# Exploring a nanobody interface with a Papaver S-protein homolog

The target is an S-protein homolog from Papaver: MGSFKFKLFLIIMATSNVGVTLVDGGIIFDTITVFVQNDLEHHQPLSIHCQSRDDDLGEHKLAHRQDFHWSFRNHIFQRTRFWFSMLWKDSAGKLVHGNFDIYRSRRDWSLCKDNCYWSIRESGWYLYHKDGKGLHFMYKWPSN

The starting nanobody, numbered sequentially rather than by an antibody scheme: EVQLVESGGGLVQAGGSLRLSCVASGITFRLVLMAWYRQPPGNERDWVATIFGKSTYYADSVKGRFTVSRDNAKNTLYLQMNSLEPEDTATYYCWDETYNIWGQGTLVTVSS

Folding the sequences together gives this model.
């Protein structure tokens, strides 16, 4: 379950049949959905906790191939940022964990636009390209 | 300014117990992963225990003797240490992953 923020936006001054109005440079609301999937190759459970400046999306434990997703409205003048803490155990029982930005408006708009699909793997965190044209390696798990 | 401050260390006889506290101040975001480490005299810093939400994890050397817990209302991490042994003598440090910050440490001395 996600939290949505609504802010006044700058809108295009338009003819009678345009549904968007710009004020002082243009403002658009976009609904963004982010999906985070446990793709750990040895089927380990993945512990996650997502938050932003204004919202705490809580702690979840994902089974293999299970995802966590949420939606929010993106304000052009604000830098929307969500980050995750994640933890799992490797085959030797060692804790693997990291804390990284899972969504940053300016970085991720060009990569995934409205729907951001993350694959969390033993080698790191991957983001699918919006057109299915690639898989972007985004973060390596930190050394413990 | 975010700070972690440990307390509760001291001198204790073998077989005794101590409870360490780590109070976080100046935080704005929920603390998720926190850990206890210890540095024995003249040695490297060793991992002791980790808490992630409600889940806890322990080094083999302390399993069954130490318990990590957290009070989110007080922003305080605890380490309950039972059945203490001289090998547990160390400076104990609190660490938070979100802010990547360490406390100053609290000394625990276990005499035989």

Every structure here, and every gain, loss or lack of change in binding, is computed rather than measured.

## The CDR loops and the target's strands

Q: Binder V32, in CDR1, rests against target H49 and S85, and its neighbour L33 meets target H97. Would V32Q/L33F bind any differently from the starting design?

A: Yes, it is predicted to bind far more weakly, so the starting design remains the current lead. The variant has no reliable placement on the target. Both side chains grow, so crowding is a possible cause.

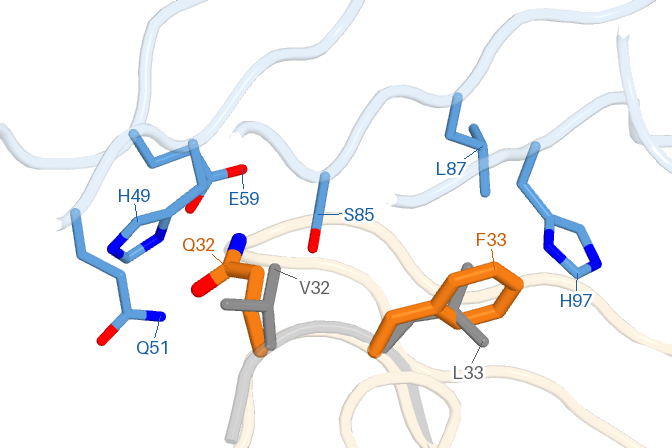
V32Q/L33F overlaid on the earlier pose near target H49, S85 and H97, with old side chains gray, new ones orange and target residues blue. These views use one predicted model apiece and draw its polar contacts as dashes; the text counts only contacts that most of the models share.

Q: Binder F29 (CDR1) touches target R53 and W83, while binder Y57 (CDR2) lies against target L87, K89 and L95. What would F29L/Y57M do to engagement?

A: Much weaker engagement is predicted, with no trustworthy pose, and the variant is dropped. Both mutations remove aromatic rings, whose flat surfaces may matter at either site.

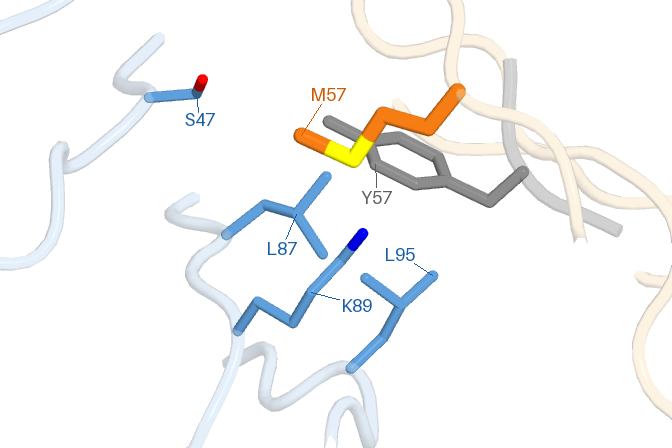
Y57M beside target L87, K89 and L95.

Q: Binder S55 (CDR2) only grazes target E59 and K61, as binder T98 (CDR3) does target S85 and N99. Would S55Y/T98E lose grip?

A: Yes, its modelled grip loosens sharply, and the current lead stays. The pose is too uncertain for contacts to explain why, but light contact evidently does not guarantee that a position is free to change.

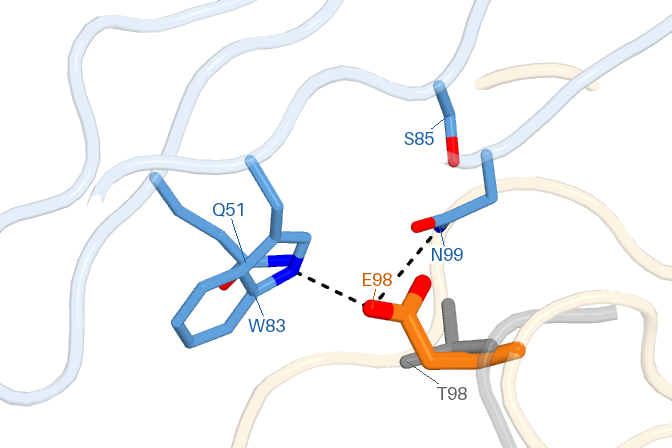
T98E near target W83, S85 and N99.

Q: Binder L33 touches target H97, and binder F52 (CDR2) covers a broad target patch: S47, I48, H49, E59, S85, M86 and L87. Is L33P/F52L likely to gain or lose affinity?

A: It is predicted to lose a great deal and is set aside. No convincing complex emerges. Leucine may underfill the ring's space, or proline may distort the backbone at position 33.

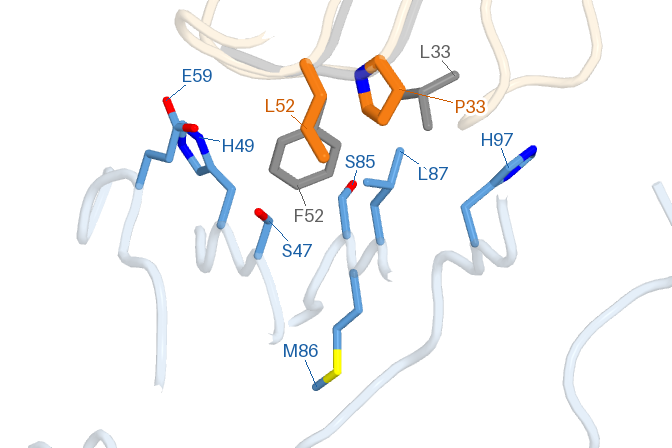
L33P/F52L overlaid on the earlier pose, with target H49, S85, L87 and H97.

Q: Binder V32 meets target H49 and S85, and binder Y57 meets target L87, K89 and L95. Would V32T/Y57W bind differently from the current lead?

A: Yes, far more weakly by prediction, and neither mutation is kept. Its placement is unresolved. Threonine adds polarity at about the same size, and tryptophan adds bulk, so either could upset the fit.

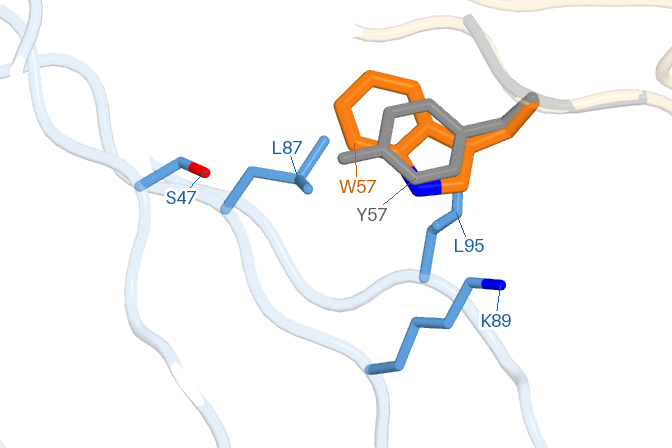
Y57W overlaid on the earlier pose beside target L87, K89 and L95.

Q: Binder L33 leans on target H97, and binder T50 (CDR2) on target L95. How would L33I/T50A affect engagement?

A: Computed engagement falls steeply, leaving the current lead in place. There are no dependable contacts to inspect. Isoleucine branches closer to the backbone and alanine is shorter, which might leave either target residue poorly covered.

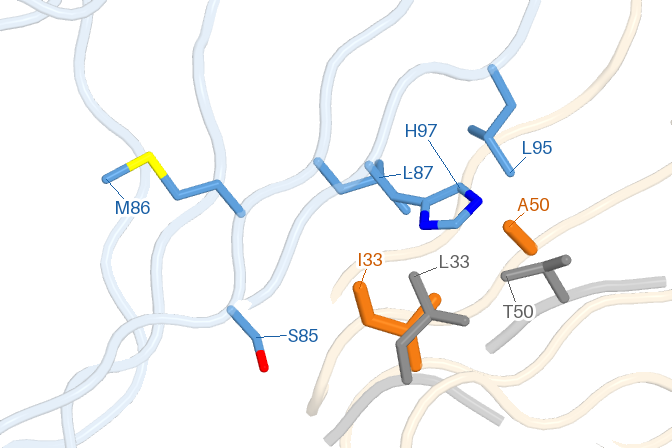
L33I/T50A with target L87, L95 and H97.

Q: Binder G53 (CDR2) brushes target E59. Binder E97 (CDR3) hydrogen-bonds to target H97 and lies along H97, G98 and N99. Would G53N/E97D lose grip?

A: Yes, its grip is expected to loosen, so it is not carried forward. Binder N53 gains hydrogen bonds to target H49 and E59, but binder K54 loses its backbone hydrogen bond to E59. The shorter binder D97 only skims the target and gives up the bond to H97. These losses plausibly outweigh the gains.

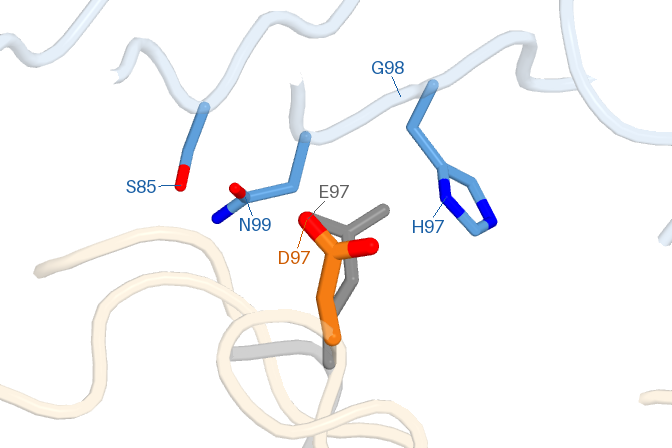
E97D beside target S85, H97, G98 and N99.

Q: Binder V32 sits against target H49 and S85, with binder L33 against target H97. Should V32E/L33F gain or lose affinity?

A: A large loss is predicted, without a credible pose, and the current lead holds. Burying a charge at position 32 could be costly. L33F is also a suspect, having now appeared in two poor variants, though never alone.

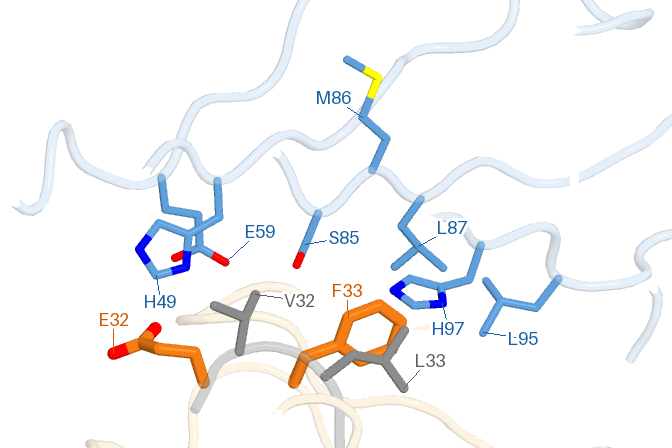
V32E/L33F among target H49, S85, L87 and H97.

## Around target W83, H49 and L87

Q: Binder F29 rests on target R53 and W83, and binder T50 touches target L95. What would F29Y/T50L mean for engagement?

A: Stronger engagement is predicted, and this variant becomes the current lead. Binder Y29 keeps the same partners, while binder L50 reaches target L87 as well as L95. A larger nonpolar side chain should suit those leucines, although the tyrosine may contribute too.

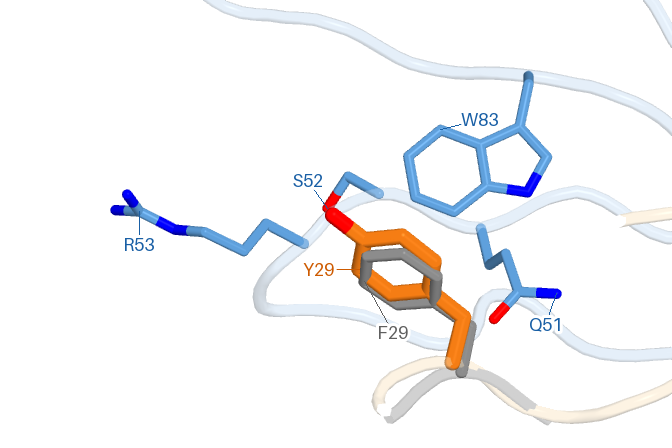
F29Y beside target Q51, R53 and W83.

Q: Binder Y29 contacts target R53 and W83, while binder F52 spans target S47, I48, E59, S85, M86 and L87. Would Y29F/F52V lose grip?

A: Yes, its predicted grip is far looser, and the variant is discarded. It has no well-defined binding position. Phenylalanine at 29 was compatible with the starting pose, so suspicion falls on valine being too small to replace the ring at 52.

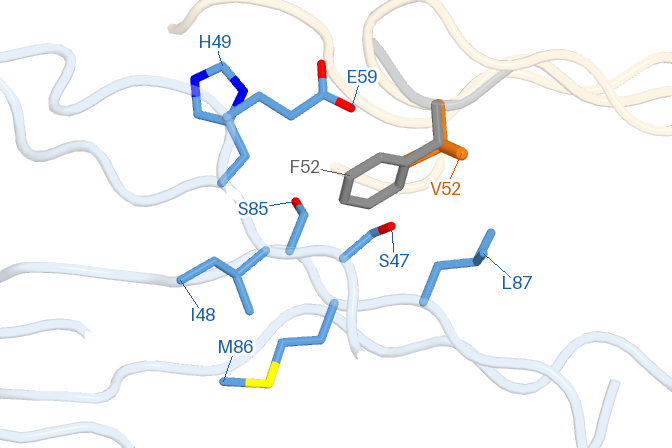
F52V overlaid on the earlier pose amid target S47, I48, E59, S85 and L87.

Q: Binder V32 touches target H49 and S85, and binder T98 just reaches target W83, S85 and N99. Is V32L/T98K likely to gain or lose affinity?

A: It is expected to lose heavily, so the current lead is unchanged. Binder L32 adds contact with target Q51, while binder F52 loses touch with target E59. Binder K98 settles against target W83 but brings its positive charge near target R81. Repulsion there, or extra bulk at 32, could explain the result.

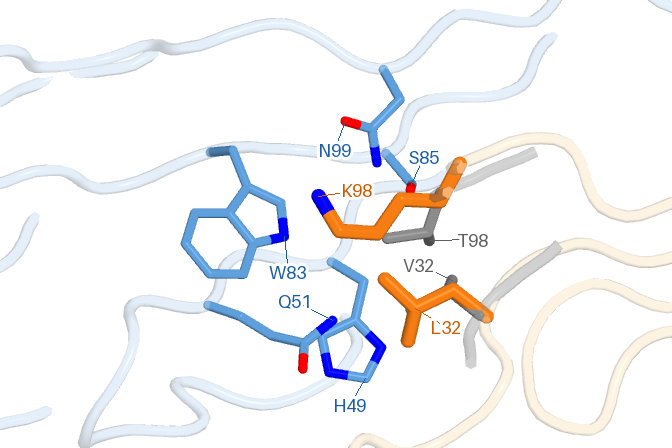
V32L/T98K with target H49, Q51, W83 and S85.

Q: Binder R30 (CDR1) makes a salt bridge with target D56 and a backbone hydrogen bond to target Q51. Binder V32 meets target H49 and S85. Would R30K/V32P bind any differently?

A: Yes, it is predicted to bind more strongly and becomes the current lead. Binder K30 keeps the backbone bond and lies against target H49 and D56, without the salt bridge. Binder P32 retains valine's partners, and binder E97 gains a hydrogen bond to target S85. Compact, rigid proline may steady CDR1, but its effect cannot be separated from lysine's.

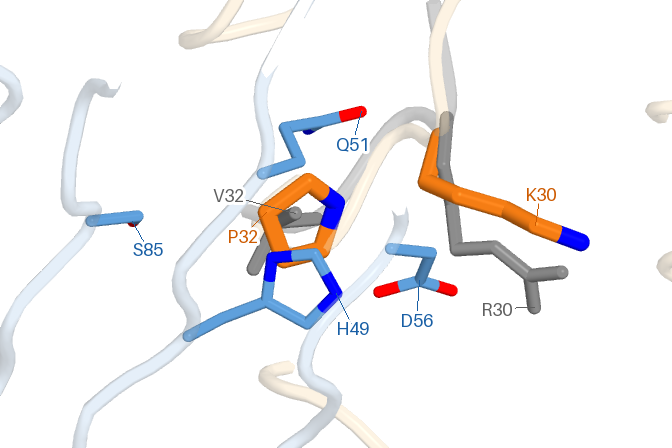
R30K/V32P beside target H49, Q51, D56 and S85.

Q: Binder Y29 lies against target R53 and W83, and binder P32 against target H49 and S85. How would engagement respond to Y29H/P32A?

A: Modelled engagement weakens, and both mutations are left behind. Binder H29 keeps only target W83, and binder A32 only target H49. Binder E97 trades its hydrogen bond to target S85 for closer contact with target H97. The smaller side chains probably cover too little, even though binder K30 gains a salt bridge to target D56 and binder T98 a hydrogen bond to target N99.

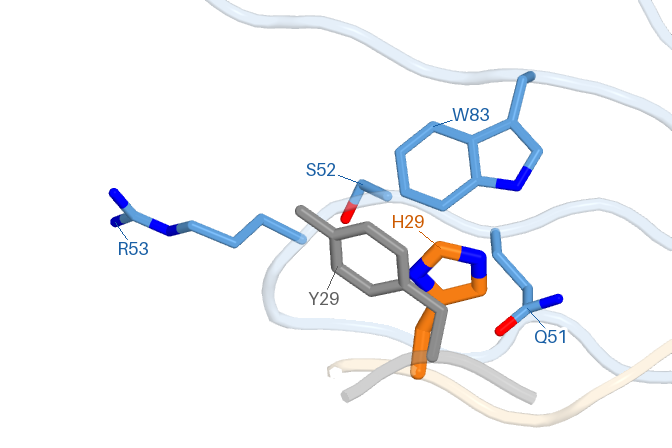
Y29H near target Q51, R53 and W83.

## Along the target strand from L95 to N99

Q: Binder K54 (CDR2) now only brushes target E59. Binder E97 hydrogen-bonds to target S85 and H97 and touches N99. Would K54S/E97Q lose grip?

A: No, its computed grip tightens, making it the current lead. Binder S54 remains in faint contact with target E59. Binder Q97 keeps glutamate's contacts and adds a hydrogen bond to the backbone of target G98. Glutamine has the same reach but can also donate hydrogen bonds, a plausible source of the gain, though K54S may share the credit.

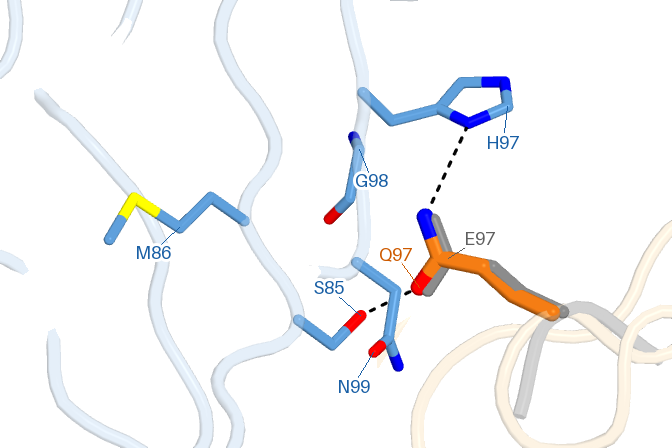
E97Q beside target S85, H97, G98 and N99.

Q: Binder K30 touches target H49 and D56, with its backbone bonded to target Q51. Binder Q97 hydrogen-bonds to target S85, H97 and G98. Would K30R/Q97E gain or lose affinity?

A: It is predicted to lose affinity, so the current lead stands. Binder R30 restores the salt bridge to target D56, but binder E97 lacks the bond to target G98. Target E59 gains a hydrogen bond with the backbone of binder S54 and loses contact with binder F52. The result fits a preference for an amide at 97, without isolating it.

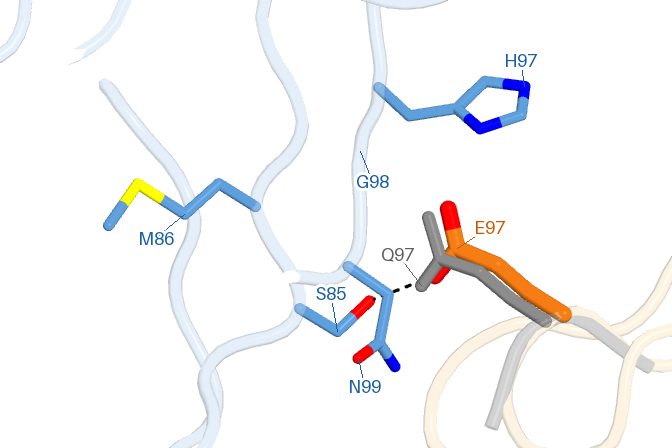
Q97E with target S85, H97, G98 and N99.

Q: Binder L50 now rests against target L87 and H97, and binder Y57 against target L87, K89 and L95. What would L50V/Y57I do to engagement?

A: Far weaker engagement is predicted, and the variant is not kept. Both new side chains contact only target L95. Uncovering target L87 and its neighbours probably costs more than a new salt bridge between binder K30 and target D56 returns.

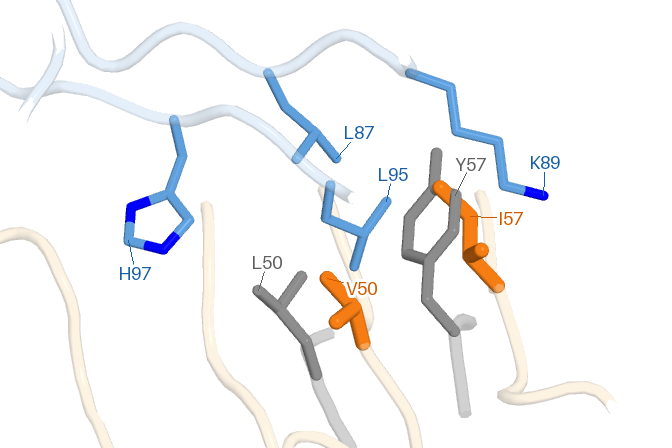
L50V/Y57I beside target L87, K89, L95 and H97.

## The whole interface

The best design overall carries F29Y/R30K/V32P/T50L/K54S/E97Q. It is predicted to bind far better than the starting design, with a confidently modelled interface.

Its sequence: EVQLVESGGGLVQAGGSLRLSCVASGITYKLPLMAWYRQPPGNERDWVALIFGSSTYYADSVKGRFTVSRDNAKNTLYLQMNSLEPEDTATYYCWDQTYNIWGQGTLVTVSS

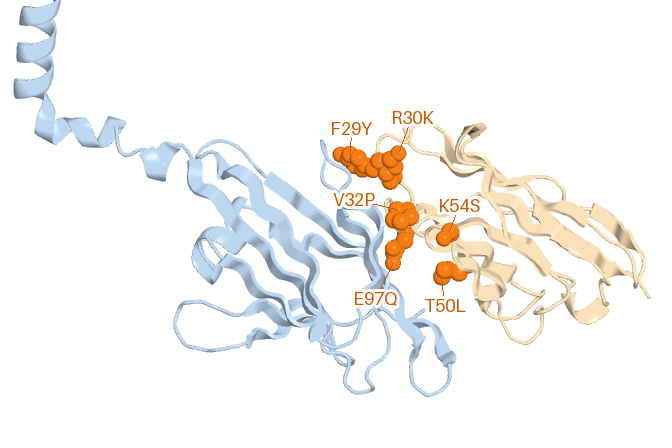
The final complex, with the target pale blue, the binder pale orange and side chains that differ from the start as orange spheres.

The predictions favor broad nonpolar coverage of the target's strands. Binder F52 supplies a ring over the patch around target H49, S85 and L87, while binder L50 and Y57 together cover target L87, K89, L95 and H97. Binder L33 and W95 also meet target H97, and framework W47 meets target L95, though neither tryptophan is varied.

In CDR1, they favor a large aromatic at 29 against target R53 and W83, and compact proline at 32 paired with lysine at 30, whose backbone bonds to target Q51. In CDR3, they favor glutamine at 97, long enough to hydrogen-bond to target S85, H97 and the G98 backbone.

They disfavor variants that shrink binder positions 29, 50, 52 or 97, replace L33 or Y57, put larger or polar side chains at 32, or place a charge at 98. A salt bridge to target D56 does not by itself signal a better design. Because the mutations come in pairs, each of these preferences is an inference.